# Nanobody substitutions against a PemK/MazF family toxin

The target was a type II toxin-antitoxin system PemK/MazF family toxin from a Candidatus Pacearchaeota archaeon.

Target sequence: MKKEYHKGEVIISHFPFSNLKSSIKRPAVVIANLKGEDLILCQITSKSHISDPYQINLGINDFSEGGLKRESFIKPSIIFTIRKSLILYYAGKVSEKKIKEVEEKICEIICG

Starting nanobody, numbered sequentially along the chain: EVQLVESGGGLVQAGGSLRLSCVASGIISSDDVMAWYRQPPGNERDWVATIDGGIKNYADSVKGRFTVSRDNAKNTLYLQMNSLEPEDTATYYCWDVDKDIWGQGTLVTVSS

Here is the predicted structure of the unmutated complex.
């Protein structure tokens, strides 16, 4: 795949879990495109966790392109780096307003 | 056991069109995410298009020229390829993302 990825784009990727027999396909939003073949991502889930004060609603209307079938949540507290080769497909792009909300929450976690 | 079989590939002159089909031989949920990938000669598989319910996404290199669709009654995924270019030459694969099942591929060759 030769596509460059940009902040705010939503992708589906393999995510290994601690049990070595499981590899689950999960959505994530691109936070940064690093030089080379790596991306910084923020996890997306369909399940709300009442104990997570940082989660951000991600509704169908929060996408400027594409989307996810179900209402979801962005988890700014779960940030990770992956190689672009682990990306399975592009699912959409969140609005400018939504990505700024995510950035502000990440900064709150890291900077505050 | 579900098997995916692609067809419709062949030789076509630049500027031409082809329609690829991917027929499932077993039960495929209408909710499954389906995708098209392609592997150019001597290169890695590249994502082409994804259909997830009514949500369709395309690689930048094919956007505006290719259209993915599905006919759930016929258990068939389609890729309409217009304005073909020599760089579209590849083996095209369909993929049921949710079941992690790949077809065998169909070769598309675009001559200049």
């Amino acid at each position: 795949m030769k596509k460059e990825y940009h902040k705010g784009e939503v992708i589906i990727s393999h995510f290994p879990f601690s049990n070595l027999k499981s590899s689950i396909k999960r959505p994530a939003v691109v936070i940064a495109n690093l030089k080379g073949e790596d991306l910084i991502l923020c996890q997306i889930t369909s399940k709300s966790h009442i104990s997570d004060p940082y989660q951000i609603n991600l509704g169908i209307n929060d996408f400027s392109e594409g989307g996810l079938k179900r209402e979801s949540f962005i988890k700014p507290s779960i940030i990770f780096t992956i190689r672009k080769s682990l990306i399975l497909y592009y699912a959409g792009k969140v609005s400018e307003k939504k990505i700024k909300e995510v950035e502000e929450k990440i900064c709150e976690i890291i900077c505050g | 056991e579900v098997q995916l079989v692609e067809s419709g590939g062949g030789l076509v002159q630049a500027g031409g069109s082809l329609r690829l089909s991917c027929v499932a031989s077993g039960i495929i949920s209408s909710d499954d995410v389906m995708a098209w990938y392609r592997q150019p000669p001597g290169n890695e598989r590249d994502w082409v298009a994804t259909i997830d319910g009514g949500i369709k996404n395309y690689a930048d290199s094919v956007k505006g020229r290719f259209t993915v669709s599905r006919d759930n009654a016929k258990n068939t995924l389609y890729l309409q390829m217009n304005s073909l270019e020599p760089e579209d030459t590849a083996t095209y694969y369909c993929w049921d993302v949710d079941k992690d099942i790949w077809g065998q591929g169909t070769l598309v060759t675009v001559s200049s």

All structures and binding outcomes here came from computational prediction, and none was measured.

## CDR1 and CDR3 at target Y89 and K25

In trial 1, predicted binding with V33L worsened. V33 in CDR1 had rested against the target's Y89, and with leucine the nanobody could not be placed reliably. The longer side chain may have crowded the aromatic ring.

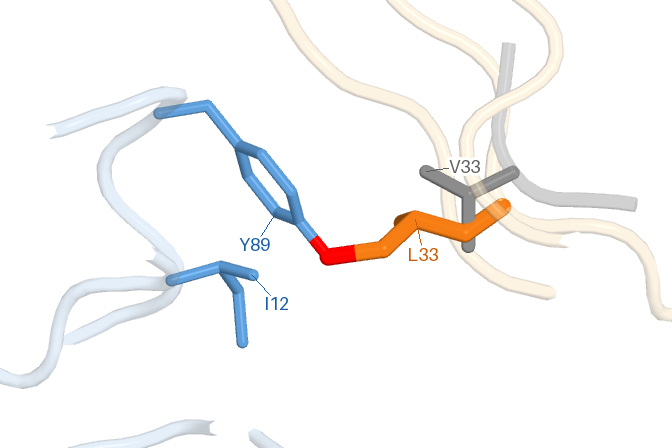
V33L is shown near I12 and Y89, with the old side chain gray, the new one orange and target residues blue. Each close-up shows one of several predicted models, with close polar atoms joined by dashes; some don't hold up in repeat predictions, and the text doesn't count them.

Given V97S in trial 2, modelled binding rose, and this became the baseline. V97 in CDR3 had contacted target K25 and Y89 and hydrogen-bonded to K25 through its backbone. Serine only grazed K25, but the binder's W95 now reached Y89, so the smaller residue may have let its neighbor settle closer.

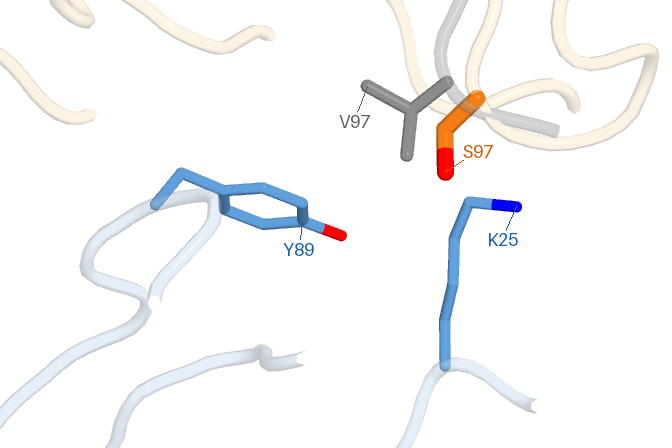
V97S is shown with target K25 and Y89.

## CDR2 and the surrounding contacts

Trial 3 set V33I with D52E against the baseline, and its predicted binding was judged far worse. V33 had touched target Y89, and D52 in CDR2 had formed a salt bridge with target K69. No credible complex emerged. Both substitutions kept the chemistry but added length or bulk, suggesting a tight fit at one site or both.

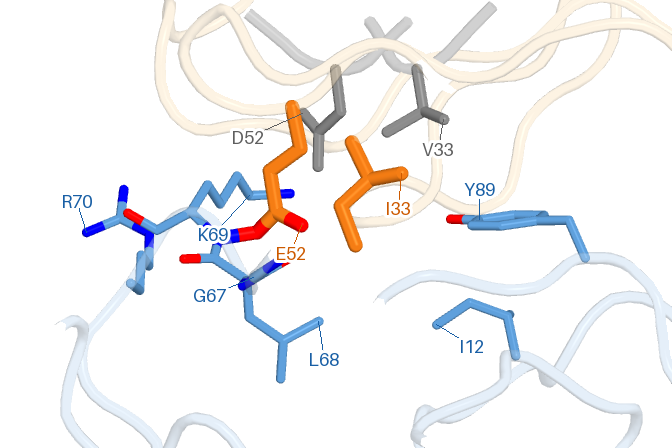
D52E and V33I are shown with target residues including K69, R70 and Y89.

T50L with D100Q, trial 4, was likely a large setback. T50 in CDR2 had lain against target Y89, while D100 in CDR3 had paired with target K25. The variant had no dependable placement, which could reflect the added bulk, the lost charge or both.

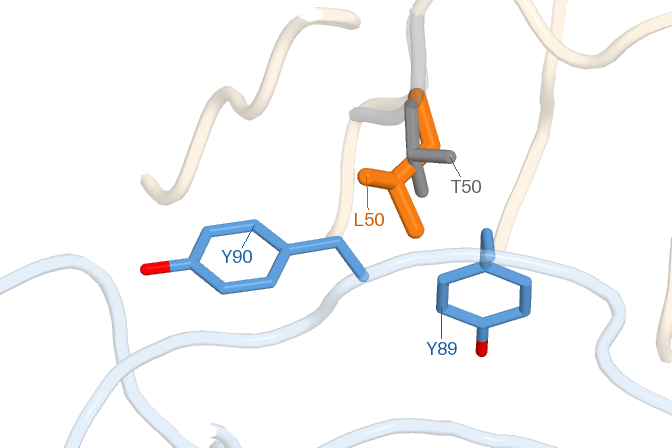
T50L is shown by target Y89 and Y90, with the variant laid onto the earlier design's pose.

In trial 5, computed binding with T50G and I55V worsened sharply, leaving the binding mode unresolved. T50 had contacted target Y89, and I55 in CDR2 had covered the target's G66, G67 and L68. Both replacements were smaller and may have left gaps.

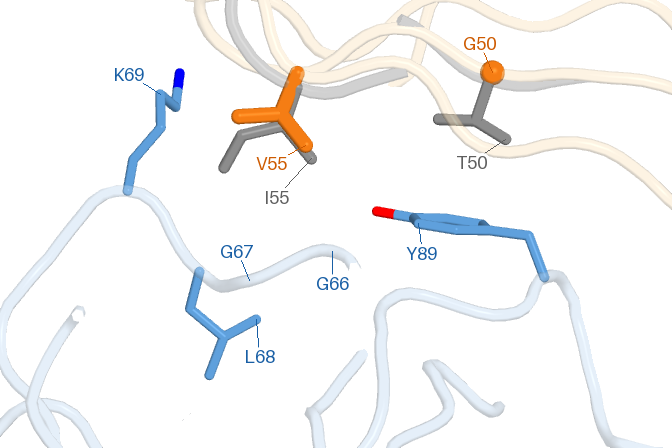
I55V and T50G are overlaid on the earlier pose, beside target G66 to K69 and Y89.

Given D52L, N57Y and S97R in trial 6, predicted binding dropped steeply, and no trustworthy arrangement was found. Leucine could not keep D52's salt bridge to target K69. Tyrosine replaced an asparagine that had hydrogen-bonded to the backbone of target A91, and arginine put a positive charge near target K25. Any of these could have been responsible.

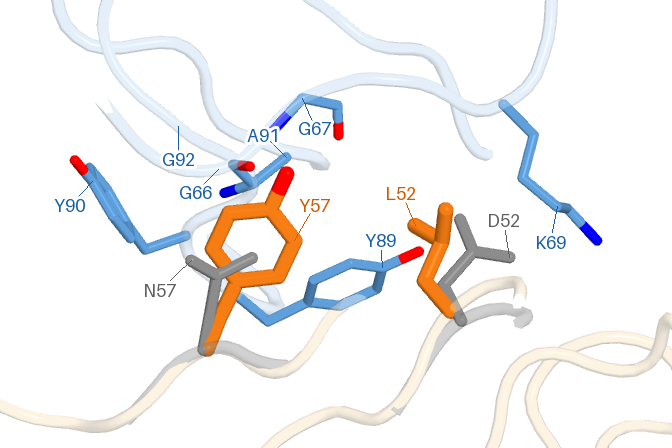
N57Y and D52L are overlaid on the earlier pose, near target residues including K69, Y90 and A91.

## The edges of the Y89 patch

The W95R variant of trial 7 was compared with the baseline, and its modelled binding was judged worse. W95 in CDR3 had contacted target K25, L88 and Y89, whereas arginine made a hydrogen bond to the L88 backbone. The binder's Y37 lost its own bond to that backbone, and its W47 and T50 left Y89. New contacts from W47 to target M1 and K2, and from S97 to Y89, apparently did not compensate.

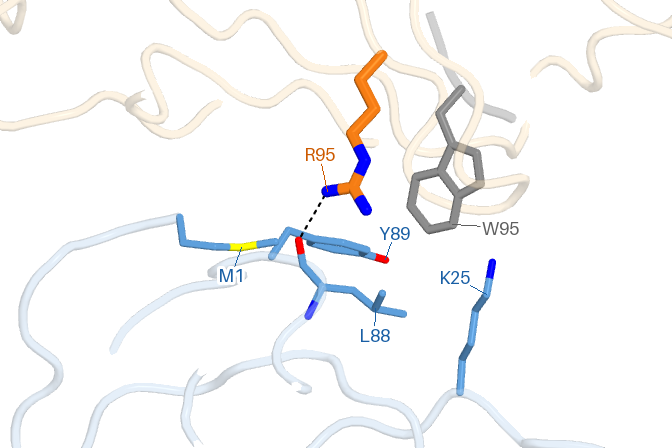
W95R is shown with target M1, K25, L88 and Y89.

D31Q with V33W, trial 8, was likely a major setback. The backbone of D31 in CDR1 had hydrogen-bonded to target K69, and V33 had touched target Y89. The variant's position was uncertain. Tryptophan may have been too large, although the loss of a negative charge near K69 could also have mattered.

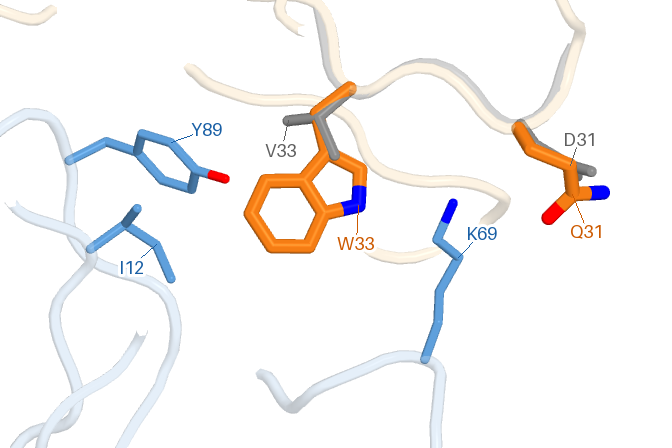
V33W and D31Q are overlaid on the earlier pose, with target I12, K69 and Y89.

## The target's G66 to K69 loop and the K25 side

In trial 9, predicted binding with I55P and D100I worsened greatly, and the complex was poorly defined. Proline may have distorted CDR2 where I55 had covered target G66 to L68, and isoleucine could not replace D100's salt bridge to target K25.

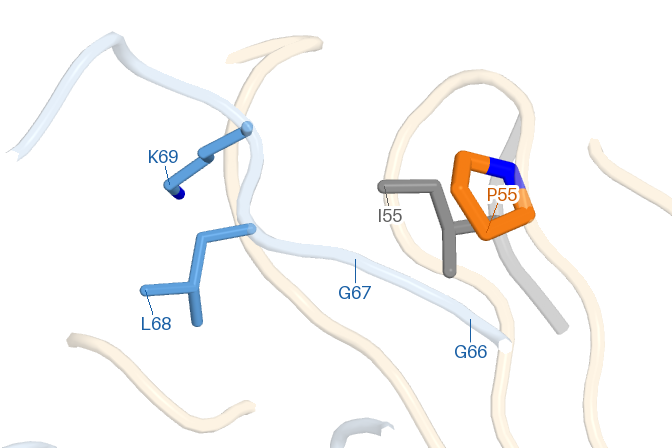
I55P is shown against target G66, G67, L68 and K69.

Given V33I, T50L and S97D in trial 10, computed binding fell a long way, with no convincing fit to the target. Aspartate might have suited the nearby target K25, but the other substitutions enlarged two residues that both touched target Y89. Their separate effects could not be told apart.

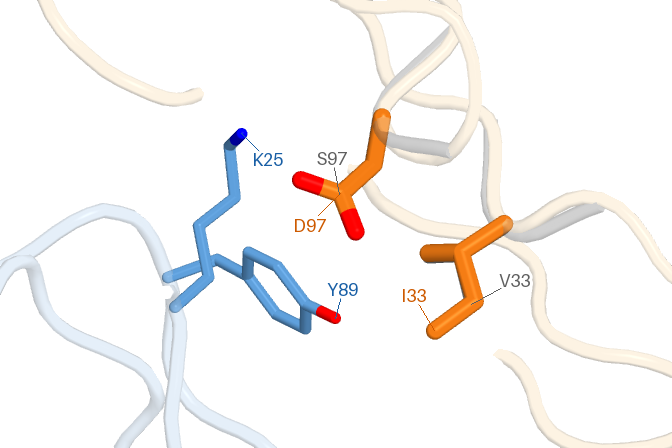
S97D and V33I are overlaid on the earlier pose, with target K25 and Y89.

Trial 11 put I55T against the baseline, and its predicted binding was judged far worse. This substitution alone left the nanobody without a reliable position. Glycines leave their backbone exposed, so target G66 and G67, along with L68, probably favored isoleucine's broad nonpolar surface over a smaller, polar threonine.

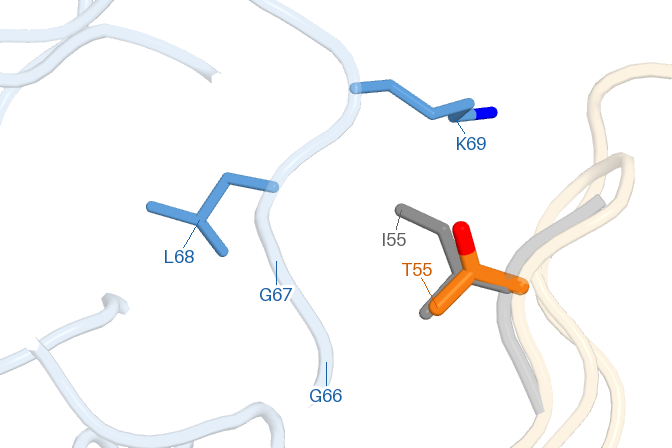
I55T is shown beside the target loop from G66 to K69.

D52T with I55L, trial 12, was likely a setback. Threonine still touched target K69 but lost the salt bridge, although the binder's D98 formed one instead. Leucine reached only G67 of the target loop, suggesting that shape mattered as well as hydrophobicity. Contacts from the binder's N57 to target A91 and from W95 to target L88 also loosened.

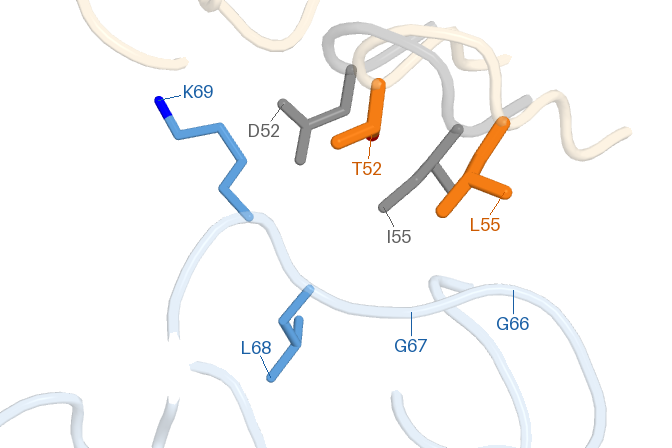
I55L and D52T are shown with target G66 to K69.

In trial 13, modelled binding with I28T, D52N and S97V worsened markedly, and no clear binding mode remained. I28 in CDR1 had made no lasting target contact, D52 had paired with target K69, and S97 had only brushed target K25. Removing the salt bridge was one possible cause, but it was not isolated.

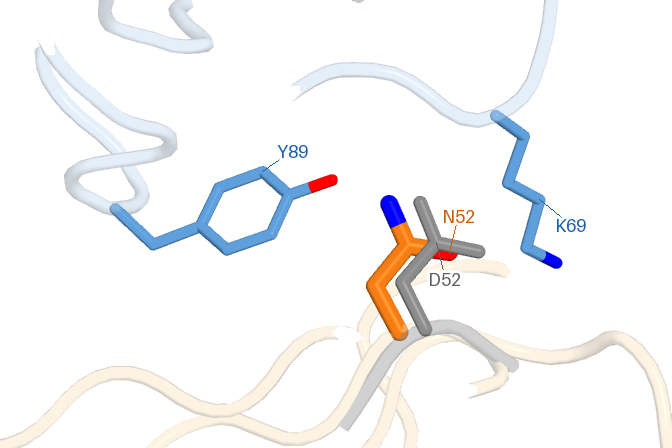
D52N is shown with target K69 and Y89.

Given K56P and S97V in trial 14, predicted binding dropped heavily, and the nanobody's placement was doubtful. K56 had no consistent target contact, but proline could have bent CDR2 between the binder's I55 and N57. Returning to valine also undid the gain-making substitution of trial 2.

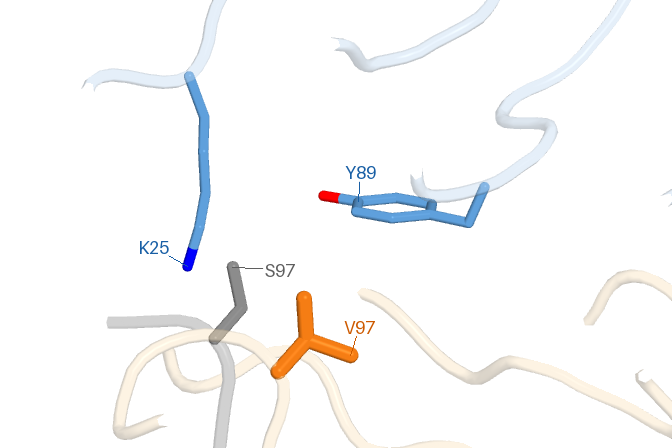
S97V is shown with target K25 and Y89.

## The target backbone from L88 to A91

In trial 15, T50N with W95R was weighed against the baseline, and its predicted binding was judged better, so both were carried forward. N50 exchanged threonine's contact with target Y89 for a hydrogen bond to the backbone of target Y90. As in trial 7, R95 bonded to the target's L88 backbone, Y37 lost that bond, and W47 shifted toward target M1 and K2. Since W95R alone had fared worse, T50N made the difference in this pairing, probably through its new hydrogen bond.

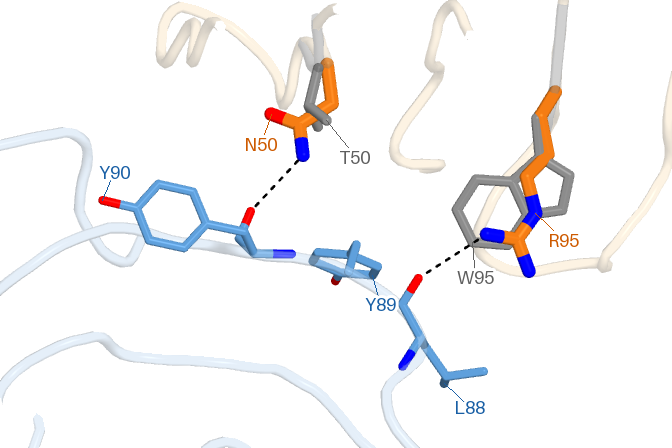
W95R and T50N are shown with target L88, Y89 and Y90, with the old binder laid onto the new pose.

D52N, S97V and K99L together, trial 16, were likely an improvement and formed the next baseline. N52 traded the salt bridge to target K69 for a hydrogen bond, V97 contacted target L88 where serine had touched Y89, and L99 gave up a marginal contact with target K25. The binder's N57 gained a bond to the target's Y90 backbone, while R95 lost its bond to L88. No single substitution could be credited. D52N and S97V had both featured in trial 13, so their effect seemed to depend on the residues around them.

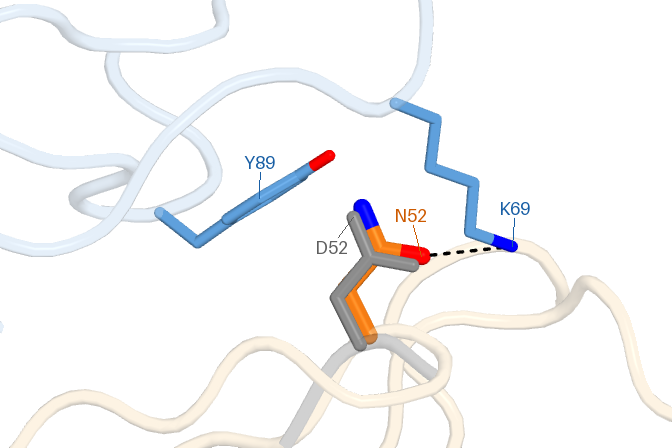
D52N is shown beside target K69 and Y89.

In trial 17, computed binding with N57Q worsened severely. N57 had hydrogen-bonded to the backbone of target Y90 and A91. Glutamine touched both residues but made neither bond, probably because its extra carbon carried the amide out of position. New contacts from the binder's N50 and N52 to target Y89 did not offset this.

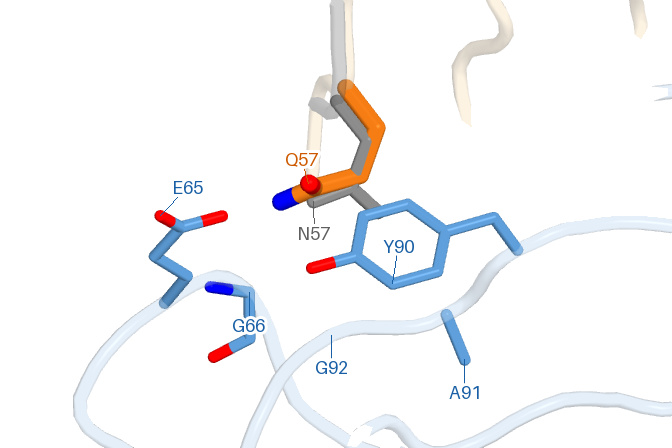
N57Q is shown with target E65, G66, Y90, A91 and G92.

Given N50T in trial 18, predicted binding dropped. Threonine lost the hydrogen bond to the target's Y90 backbone and only skimmed Y89. The binder's N57 also lost its Y90 bond, and V97 left target L88, though Y37 gained a contact with target M1. N50 therefore seemed to support neighboring contacts as well as its own.

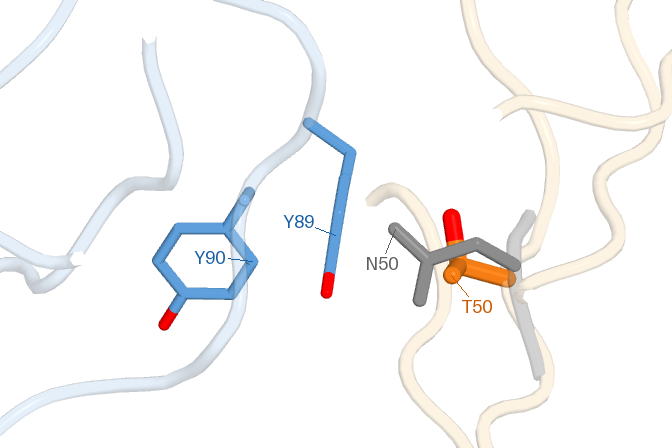
N50T is shown with target Y89 and Y90.

## The whole interface

The best design came from trial 16 and differed from the start by T50N, D52N, W95R and K99L, with position 97 back at valine. It was predicted to bind far better than the starting nanobody, with moderate confidence in the interface.

Final nanobody: EVQLVESGGGLVQAGGSLRLSCVASGIISSDDVMAWYRQPPGNERDWVANINGGIKNYADSVKGRFTVSRDNAKNTLYLQMNSLEPEDTATYYCRDVDLDIWGQGTLVTVSS

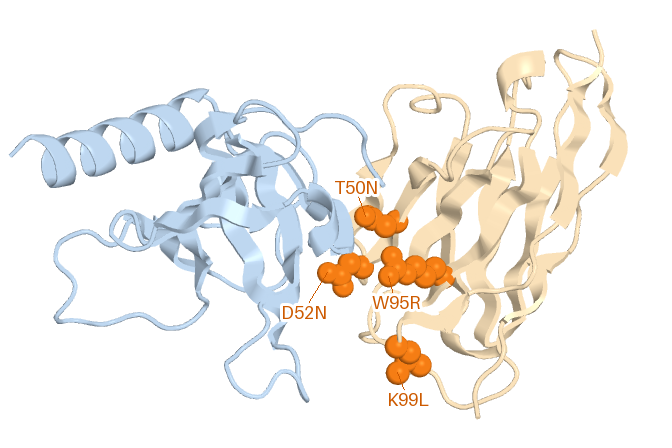
The final complex is shown with the target pale blue, the binder pale orange and side chains that differ from the start as orange spheres.

The predictions favored short amide side chains facing the target's strand backbone, with binder N50 bonding to Y90 and N57 to Y90 and A91. They also favored a compact V33 against target Y89 and isoleucine at position 55 across the target's G66 to K69 loop.

Around these, the preferred design met target lysines with polar or acidic partners: N52 and D31 at K69, and D98 at K25. Binder K63 paired with target E65, W47 lay against target M1, K2 and Y90, and V97 touched target L88. The choices at 52, 95 and 97 appeared to depend on context, and neither R95 nor L99 kept a steady target contact.

The predictions argued against enlarging position 33, making 55 smaller and polar, lengthening 57 or returning 50 to threonine. Leucine at 50 and prolines in CDR2 also fared badly, though they were tried only alongside other substitutions.